# Nanobody design review: Aste57867_16043 from Aphanomyces

The starting design is a 114-residue nanobody that sits against a helical, glutamate-rich face of the Aphanomyces protein Aste57867_16043. All structures and outcomes here come from computational prediction, and real binding may differ.

Target sequence: MLYREAAALVEDAAAYESRGEYERAAETFILAASGLESATDSEPDPKIQQLLRIKAREVESWGVNLYAWLEQGQPGTVPVRRAGSVLVVAETH

Starting nanobody: QVQLVESGGGLVQAEGSLRLSCLVSGDVDGLLIMGWYRQAPGKQREFVARIAALGTTGYADSVRGRFTISKDNSKKTLYLQMGSLQPEDTAVYYCRLGISNSYWGQGTQVTVSS

Co-folded model of the target and the binder:
Amino acid sequence: MLYREAAALVEDAAAYESRGEYERAAETFILAASGLESATDSEPDPKIQQLLRIKAREVESWGVNLYAWLEQGQPGTVPVRRAGSVLVVAETH
Amino acid sequence: QVQLVESGGGLVQAEGSLRLSCLVSGDVDGLLIMGWYRQAPGKQREFVARIAALGTTGYADSVRGRFTISKDNSKKTLYLQMGSLQPEDTAVYYCRLGISNSYWGQGTQVTVSS
């Protein structure tokens, strides 16, 4: 998957989340994470490859946290995503 | 068609160990998340452990530190290493693949005797 396609999936997942479509958001975050990981195949700079892998794992955690919350019957409020996204660096590439 | 086949269950004494396997076969759209669930007699099926495509894991509190989920992508196999087993762990263990459109195995019986 190309980086731009994976980044678009992250945005789609965030939009699903904001609309309360949490199952779809979780699926889309996890799919986007796999896309970010595969985008390393076309990235020649090993420093940027490593930043992409770190971001891919972070995005996967976002999807997994939503999924876990849904499985528990949505206790309390929706999980908050952690700040400090490496995606900002990858988006400017 | 997707099939999940669990194996490795059996009878074991308390404090013993078992390793469960789940072989995934067939054409699957998005192997995004897999997990183990269990159902004891007279109880609802409960979450045990999960692992996502890039290796992010999660565990039920009742098994954290005793059980380890892992996968081998080349073998399309999900594993559950169960240690320090107790009679309360007695259940049918099920493998699951997916989120909204999920697949389940038939289950494998784990029996822990005191």
């Amino acid at each position: 998957m190309l980086y731009r396609e994976a980044a678009a999936l992250v945005e789609d997942a965030a939009a699903y989340e904001s609309r309360g479509e949490y199952e779809r958001a979780a699926e889309t975050f996890i799919l986007a994470a796999s896309g970010l990981e595969s985008a390393t195949d076309s990235e020649p700079d090993p420093k940027i490859q490593q930043l992409l892998r770190i971001k891919a794992r972070e995005v996967e955690s976002w999807g997994v946290n939503l999924y876990a919350w849904l499985e528990q019957g949505q206790p309390g409020t929706v999980p908050v995503r952690r700040a400090g996204s490496v995606l900002v660096v990858a988006e400017t590439h | 068609q997707v099939q999940l086949v669990e194996s490795g269950g059996g009878l074991v004494q308390a404090e013993g160990s078992l390793r469960l396997s789940c072989l995934v076969s067939g054409d699957v759209d998005g192997l995004l998340i897999m997990g183990w669930y269990r159902q004891a007699p007279g109880k609802q099926r409960e979450f045990v452990a999960r692992i996502a495509a890039l290796g992010t894991t999660g565990y039920a509190d009742s098994v954290r530190g005793r059980f380890t989920i892992s996968k081998d992508n080349s073998k399309k196999t999900l594993y559950l290493q169960m240690g320090s087993l107790q009679p309360e762990d007695t259940a049918v263990y099920y493998c699951r693949l997916g989120i909204s459109n999920s697949y389940w195995g038939q289950g494998t019986q784990v029996t822990v005797s005191s």

Residues are numbered sequentially along each chain, not by an antibody scheme. In CDR2, the backbone from Ala53 to Thr56 hydrogen-bonds to target Glu60, while Leu54 packs beside it. Target Tyr67 and Glu71 meet the nanobody's Tyr37 (framework), Arg50 (CDR2) and Arg96 (CDR3). Leu32 and Ile33 of CDR1 cover target Ile30, and Ile99 and Ser100 of CDR3 reach target Glu23 and Glu27.

Each candidate is made from, and compared with, the best design so far, called the template.

## 1. A52H, A53T and I99V

In CDR2, Ala52 packs against target Glu60 and Ala53 bonds to it through the backbone. Ile99 touches target Glu23, Ala26, Glu27 and Tyr67. The candidate scores far below the template and cannot be placed reliably on the target. Larger side chains may crowd the loop around Glu60, but the three effects cannot be separated.

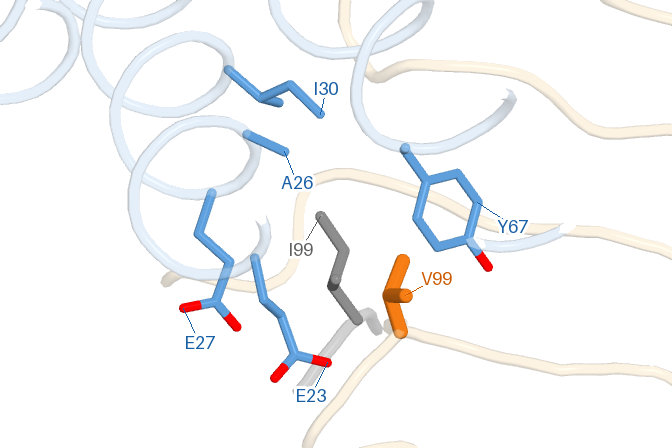
I99V overlaid on the earlier pose near target Glu27 and Tyr67, with the old side chain gray, the new one orange and the target blue. Only one of the repeated predictions is pictured each time, with dashes for its possible hydrogen bonds; the text counts only contacts that most of the models share.

## 2. A53R, T56W and R96L

Ala53 and Thr56 both hydrogen-bond to target Glu60, and Thr56 also packs on Val64. Arg96 bonds to target Tyr67 and forms a salt bridge with Glu71. Predicted binding is greatly reduced, and the binding geometry becomes uncertain. Added bulk in CDR2 and the lost charge in CDR3 are both plausible causes.

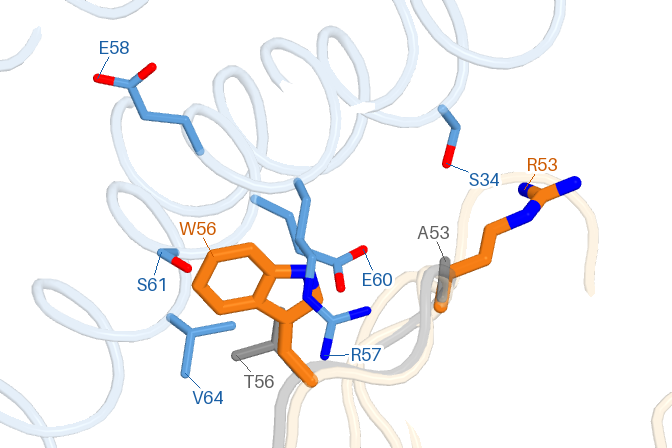
T56W and A53R overlaid on the earlier pose, with target Arg57, Glu60, Ser61 and Val64.

## 3. D29S

Asp29, in CDR1, has no consistent contact with the target. Predicted binding is essentially unchanged, and the template stays. Serine makes no lasting contact either, so this charge probably lies too far from the acidic surface to matter.

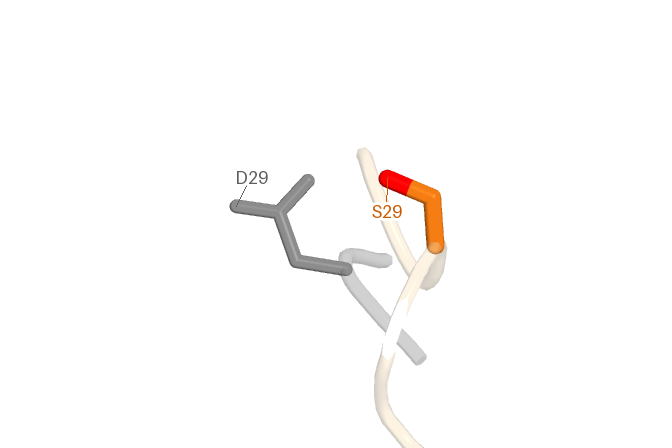
D29S, with no target residue close enough to draw.

## 4. M34A, N101K and S102V

Met34 in CDR1 and Ser102 in CDR3 do not engage the target, while Asn101 only grazes target Glu27. Together, the changes are predicted to improve binding, and all three enter the template.

None of the new residues makes a stable contact, so contacts do not explain the gain. Lysine may complement the target's negative charge from a distance, or the loops may settle differently, but no single change can take the credit.

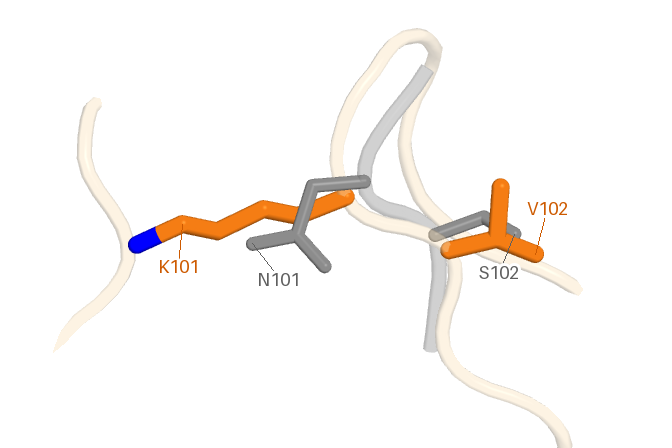
N101K and S102V, with no target residue within drawing range.

## 5. I99F, K101N and V102S

Ile99 now rests on target Glu27 and Tyr67. Lys101 and Val102, which make no regular contact, revert to their starting identities. The modelled interaction gets weaker.

Phe99 touches target Glu23, Tyr67 and Glu71 but leaves Glu27, and Arg96 loses its hydrogen bond to Tyr67. The ring may disturb the arrangement around that tyrosine, although the reversions could also be responsible.

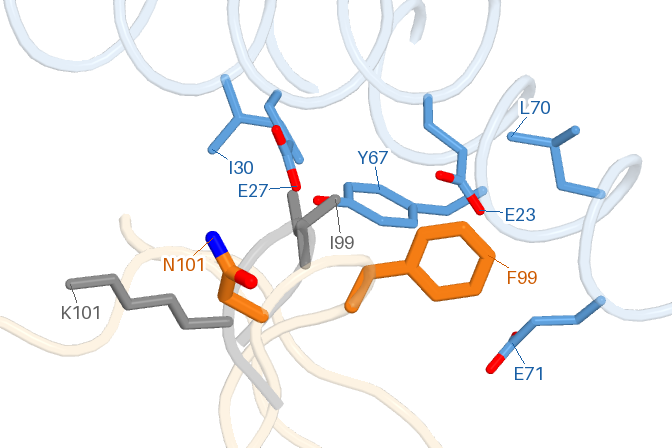
I99F and K101N, with target Glu23, Glu27, Tyr67 and Glu71.

## 6. R50K, T56F and I99V

Arg50 packs on target Tyr67 and Ala68 and pairs with Glu71. Thr56 bonds to target Glu60 and covers Val64, and Ile99 lies against Glu27 and Tyr67. This combination is expected to hurt binding severely.

Lys50 keeps only the Tyr67 contact. Phe56 reaches target Leu87 but gives up both hydrogen bonds to Glu60, and Gly55 loses its bond too. Val99 retains its partners and adds Glu23, which suggests that the lost polar contacts in CDR2 matter more.

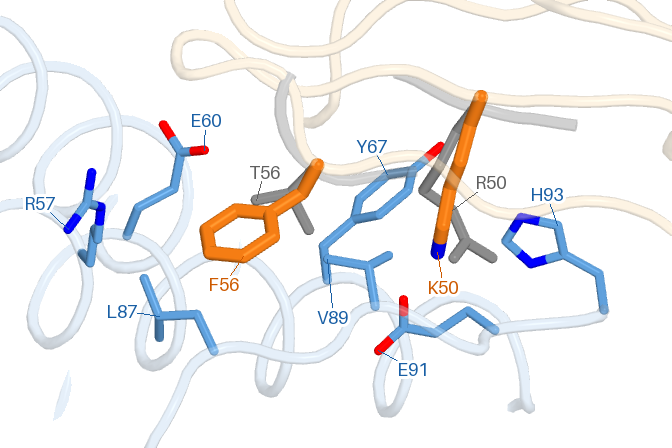
T56F and R50K, with target Glu60, Tyr67 and Leu87.

## 7. I33L

Ile33, in CDR1, packs against target Ile30 and Tyr67. With leucine here, predicted binding is improved, and the candidate becomes the template.

Leu33 itself touches only Tyr67, but CDR2 gains contacts: Leu54 with target Arg57, and Thr56 with target Ser61. Moving the side-chain branch one carbon away from the backbone may let the neighbouring loop seat more closely.

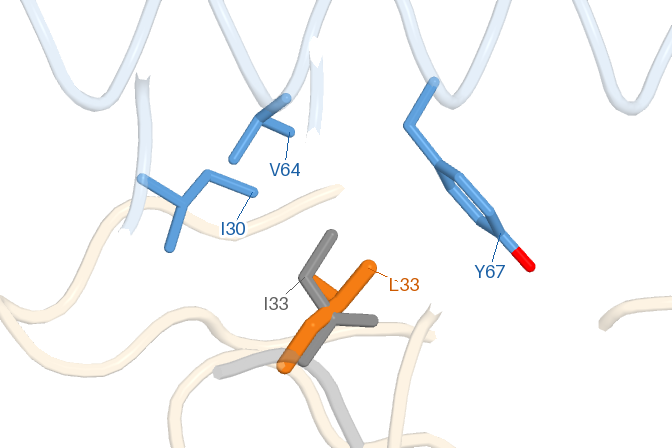
I33L beside target Ile30, Val64 and Tyr67.

## 8. L54M

Leu54 packs among target Ala33, Glu37, Ala56, Arg57 and Glu60, and its backbone bonds to Glu60. The methionine candidate scores below the template.

Met54 keeps the backbone bond but packs only on Glu37 and Glu60, while Thr56 loses target Ser61. A flexible, unbranched chain seems to fill this hollow between helices less well.

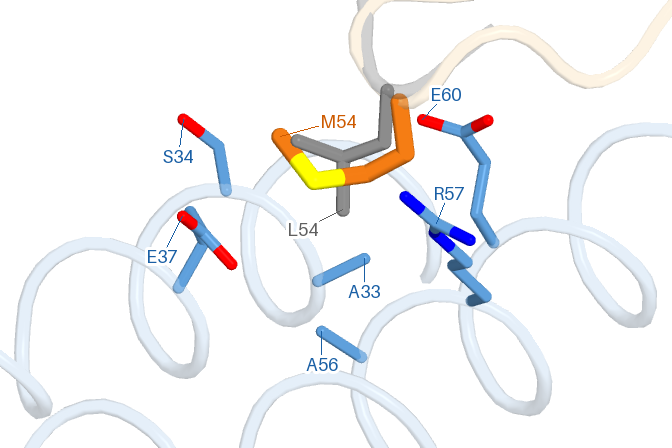
L54M among target Ala33, Glu37, Ala56, Arg57 and Glu60.

## 9. A52N, R96M and I99H

Ala52 sits against target Glu60, Arg96 hydrogen-bonds to target Tyr67, and Ile99 packs on Tyr67 and Glu27. These changes are predicted to impair binding sharply, and no dependable complex emerges. Methionine cannot replace arginine's hydrogen bond, and the other two changes put polar groups into packing positions. Any of them could contribute.

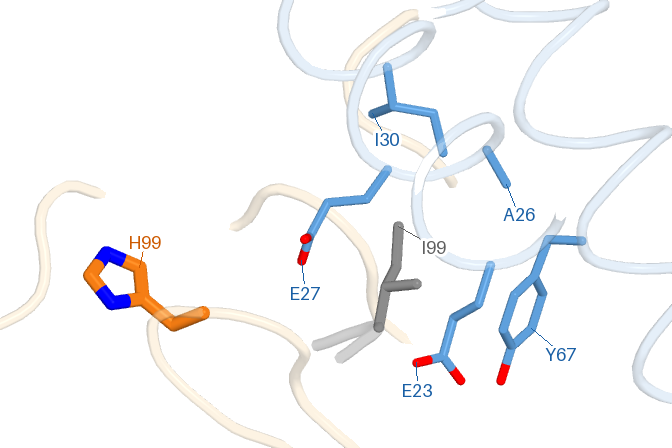
I99H overlaid on the earlier pose, with target Glu23, Glu27 and Tyr67.

## 10. L54Y

Leu54 again occupies the hollow lined by target Ala33, Glu37, Ala56, Arg57 and Glu60. Tyrosine makes the modelled interaction much weaker.

Tyr54 gains a hydrogen bond to target Ser34 and keeps the backbone bond to Glu60, but no longer touches Ala56 or Arg57. The ring probably fits the hollow poorly, and the extra bond does not compensate.

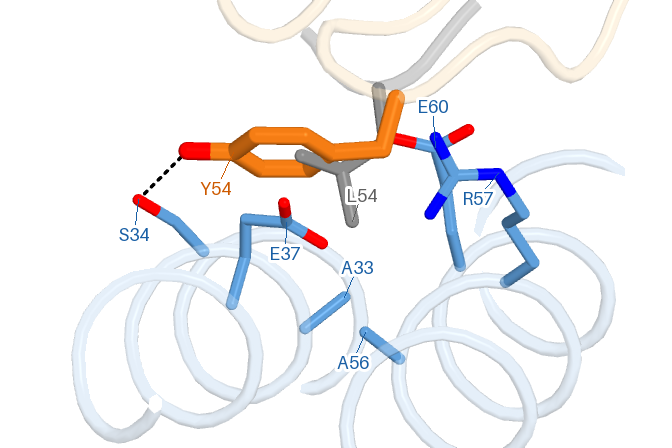
L54Y with target Ala33, Ser34, Glu37 and Glu60.

## 11. S100I

Ser100, in CDR3, hydrogen-bonds to target Glu27 through both backbone and side chain. The candidate scores about level with the template and is not carried forward.

Ile100 trades those bonds for packing on target Glu23, Arg24 and Glu27. Elsewhere, Leu54 loses target Arg57 and Thr56 loses Ser61. The gains and losses may cancel, and this position appears to accept either polar or nonpolar contact.

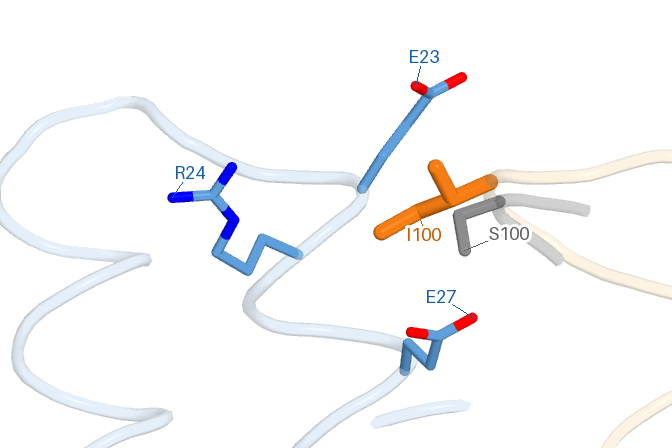
S100I against target Glu23, Arg24 and Glu27.

## 12. T56S

Thr56 makes backbone and side-chain hydrogen bonds to target Glu60 and packs on Glu60, Ser61 and Val64. Removing its methyl group reduces predicted binding.

Ser56 preserves both bonds but none of the packing, and Gly55 no longer bonds to Glu60. The methyl likely covers the target helix and steadies the turn.

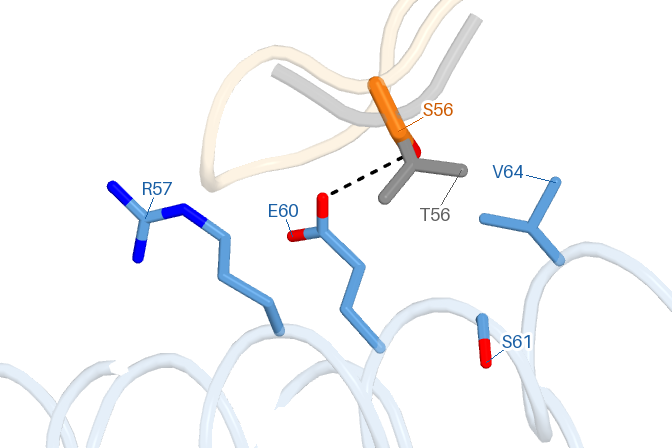
T56S near target Glu60, Ser61 and Val64.

## 13. T56R

The same threonine, with its two bonds to target Glu60 and its packing along that helix, becomes arginine. This change is expected to hurt binding.

Arg56 keeps the packing and the backbone bond, but its side chain forms neither a hydrogen bond nor a salt bridge with Glu60. The Gly55 bond disappears again. Taken with serine, this suggests that the site needs both a short-reach hydroxyl and nonpolar bulk.

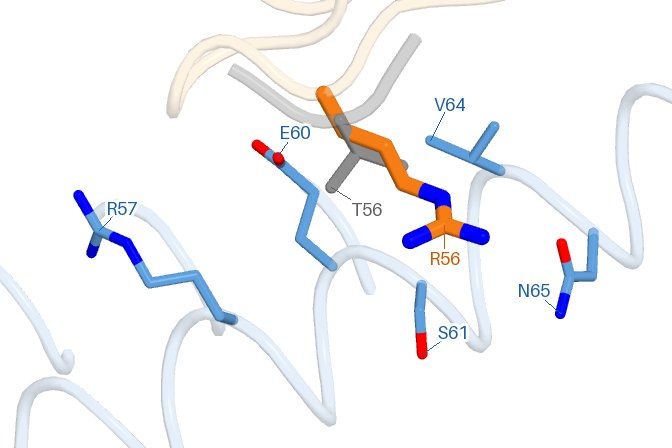
T56R with target Arg57, Glu60, Ser61, Val64 and Asn65.

## 14. L54V

Valine shortens Leu54, which spans target Ala33, Glu37, Ala56, Arg57 and Glu60. Predicted binding holds roughly steady, and leucine stays in the template.

Val54 keeps the backbone bond and all the packing partners except Ala56, though Thr56 loses target Ser61. Alongside methionine and tyrosine, this points to a preference for a compact, branched aliphatic side chain.

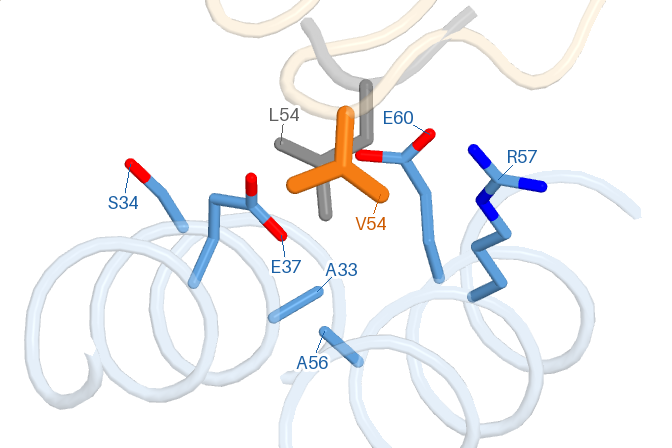
L54V among target Ala33, Glu37, Ala56, Arg57 and Glu60.

## 15. I99E

Ile99 lies between target Glu27 and Tyr67. With glutamate in its place, the candidate scores far below the template.

Glu99 touches only Glu27, and the losses spread: Arg96 stops bonding to target Tyr67, Ser100 loses its side-chain bond to Glu27, and Tyr37 no longer packs on target Glu71. Charge repulsion and the loss of nonpolar cover on Tyr67 probably act together.

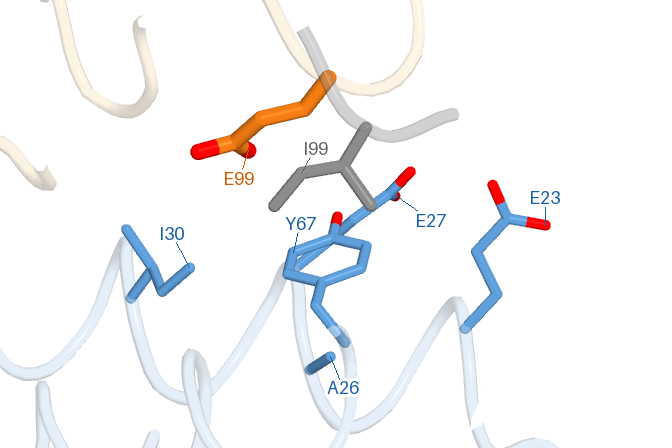
I99E with target Glu23, Glu27, Ile30 and Tyr67.

## 16. R50K

Arg50 packs on target Ala68 and forms a salt bridge with Glu71. Lysine, tested alone this time, is predicted to impair binding severely.

Lys50 loses both contacts and touches target Val64 instead. Charge alone is not enough, and the salt bridge probably depends on arginine's longer reach and broad guanidinium group. This change could account for much of the loss in candidate 6.

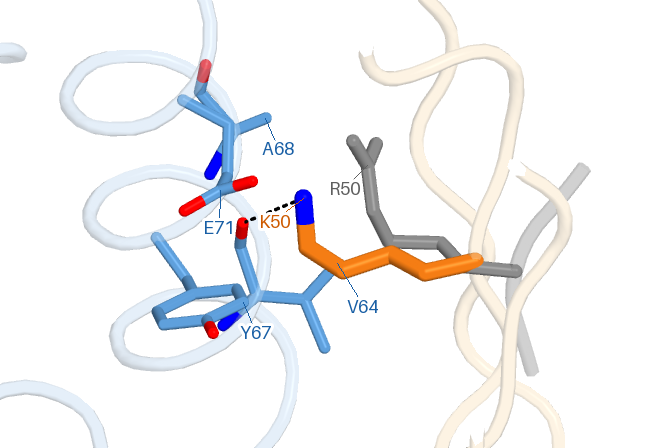
R50K near target Val64, Tyr67, Ala68 and Glu71.

## 17. L33V

Leu33 packs against target Tyr67. When it becomes valine, the modelled interaction gets weaker.

Val33 still touches Tyr67, and Ile99 picks up target Glu23 and Ala26. However, Arg96 loses its bond to Tyr67, and Thr56 loses target Ser61. Valine, like isoleucine, branches next to the backbone, a shape that may seat the surrounding loops less well than leucine does.

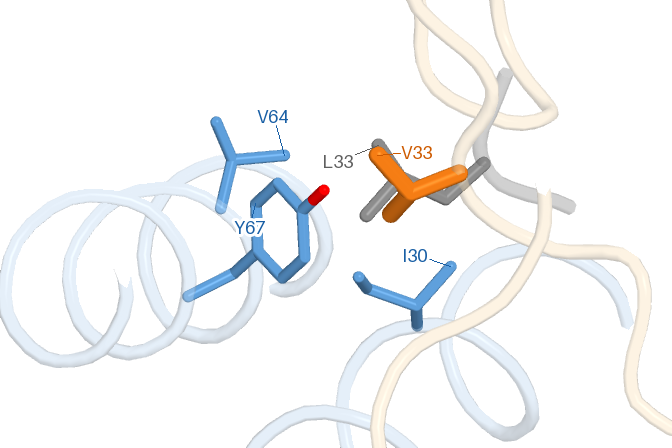
L33V beside target Ile30, Val64 and Tyr67.

## The resulting design

The best design is candidate 7, which carries I33L, M34A, N101K and S102V. It scores far above the starting design, and its interface is predicted with confidence.

Final nanobody: QVQLVESGGGLVQAEGSLRLSCLVSGDVDGLLLAGWYRQAPGKQREFVARIAALGTTGYADSVRGRFTISKDNSKKTLYLQMGSLQPEDTAVYYCRLGISKVYWGQGTQVTVSS

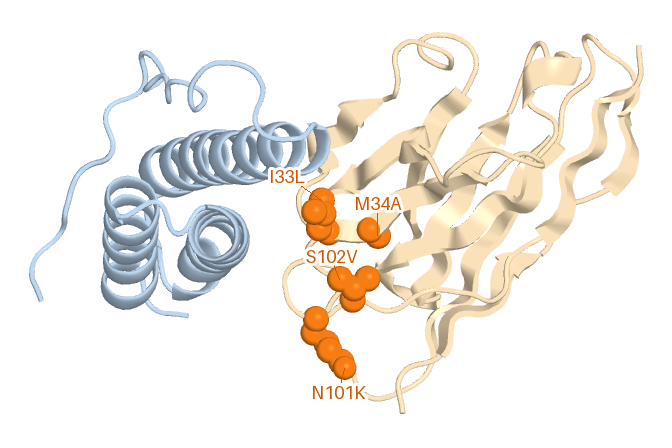
The final complex, with the target pale blue, the nanobody pale orange and the side chains that differ from the start as orange spheres.

## What the predictions favor on this target

Around target Glu60, the predictions favor a compact CDR2 whose backbone supplies hydrogen bonds from positions 53 to 56. Nanobody position 54 suits leucine or valine, and position 56 suits threonine, with both its hydroxyl and its methyl. The alanines at 52 and 53 are sensible to keep, although they were only replaced in combinations.

Around target Tyr67 and Glu71, the favored nanobody residues are Arg50 for the salt bridge, Leu33 for packing and an aliphatic side chain such as isoleucine at 99. Tyr37 and Arg96 supply hydrogen bonds here, and Leu32 covers target Ile30, though none of these was changed alone. Ala34, Lys101 and Val102 are favored as a set, while positions 29 and 100 each tolerate the one substitution tried.

The changes to avoid are lysine at 50, methionine or tyrosine at 54, serine or arginine at 56, valine at 33 and an acidic residue at 99. A new contact is not expected to help when it comes at the cost of the bonds to target Glu60, Tyr67 or Glu71.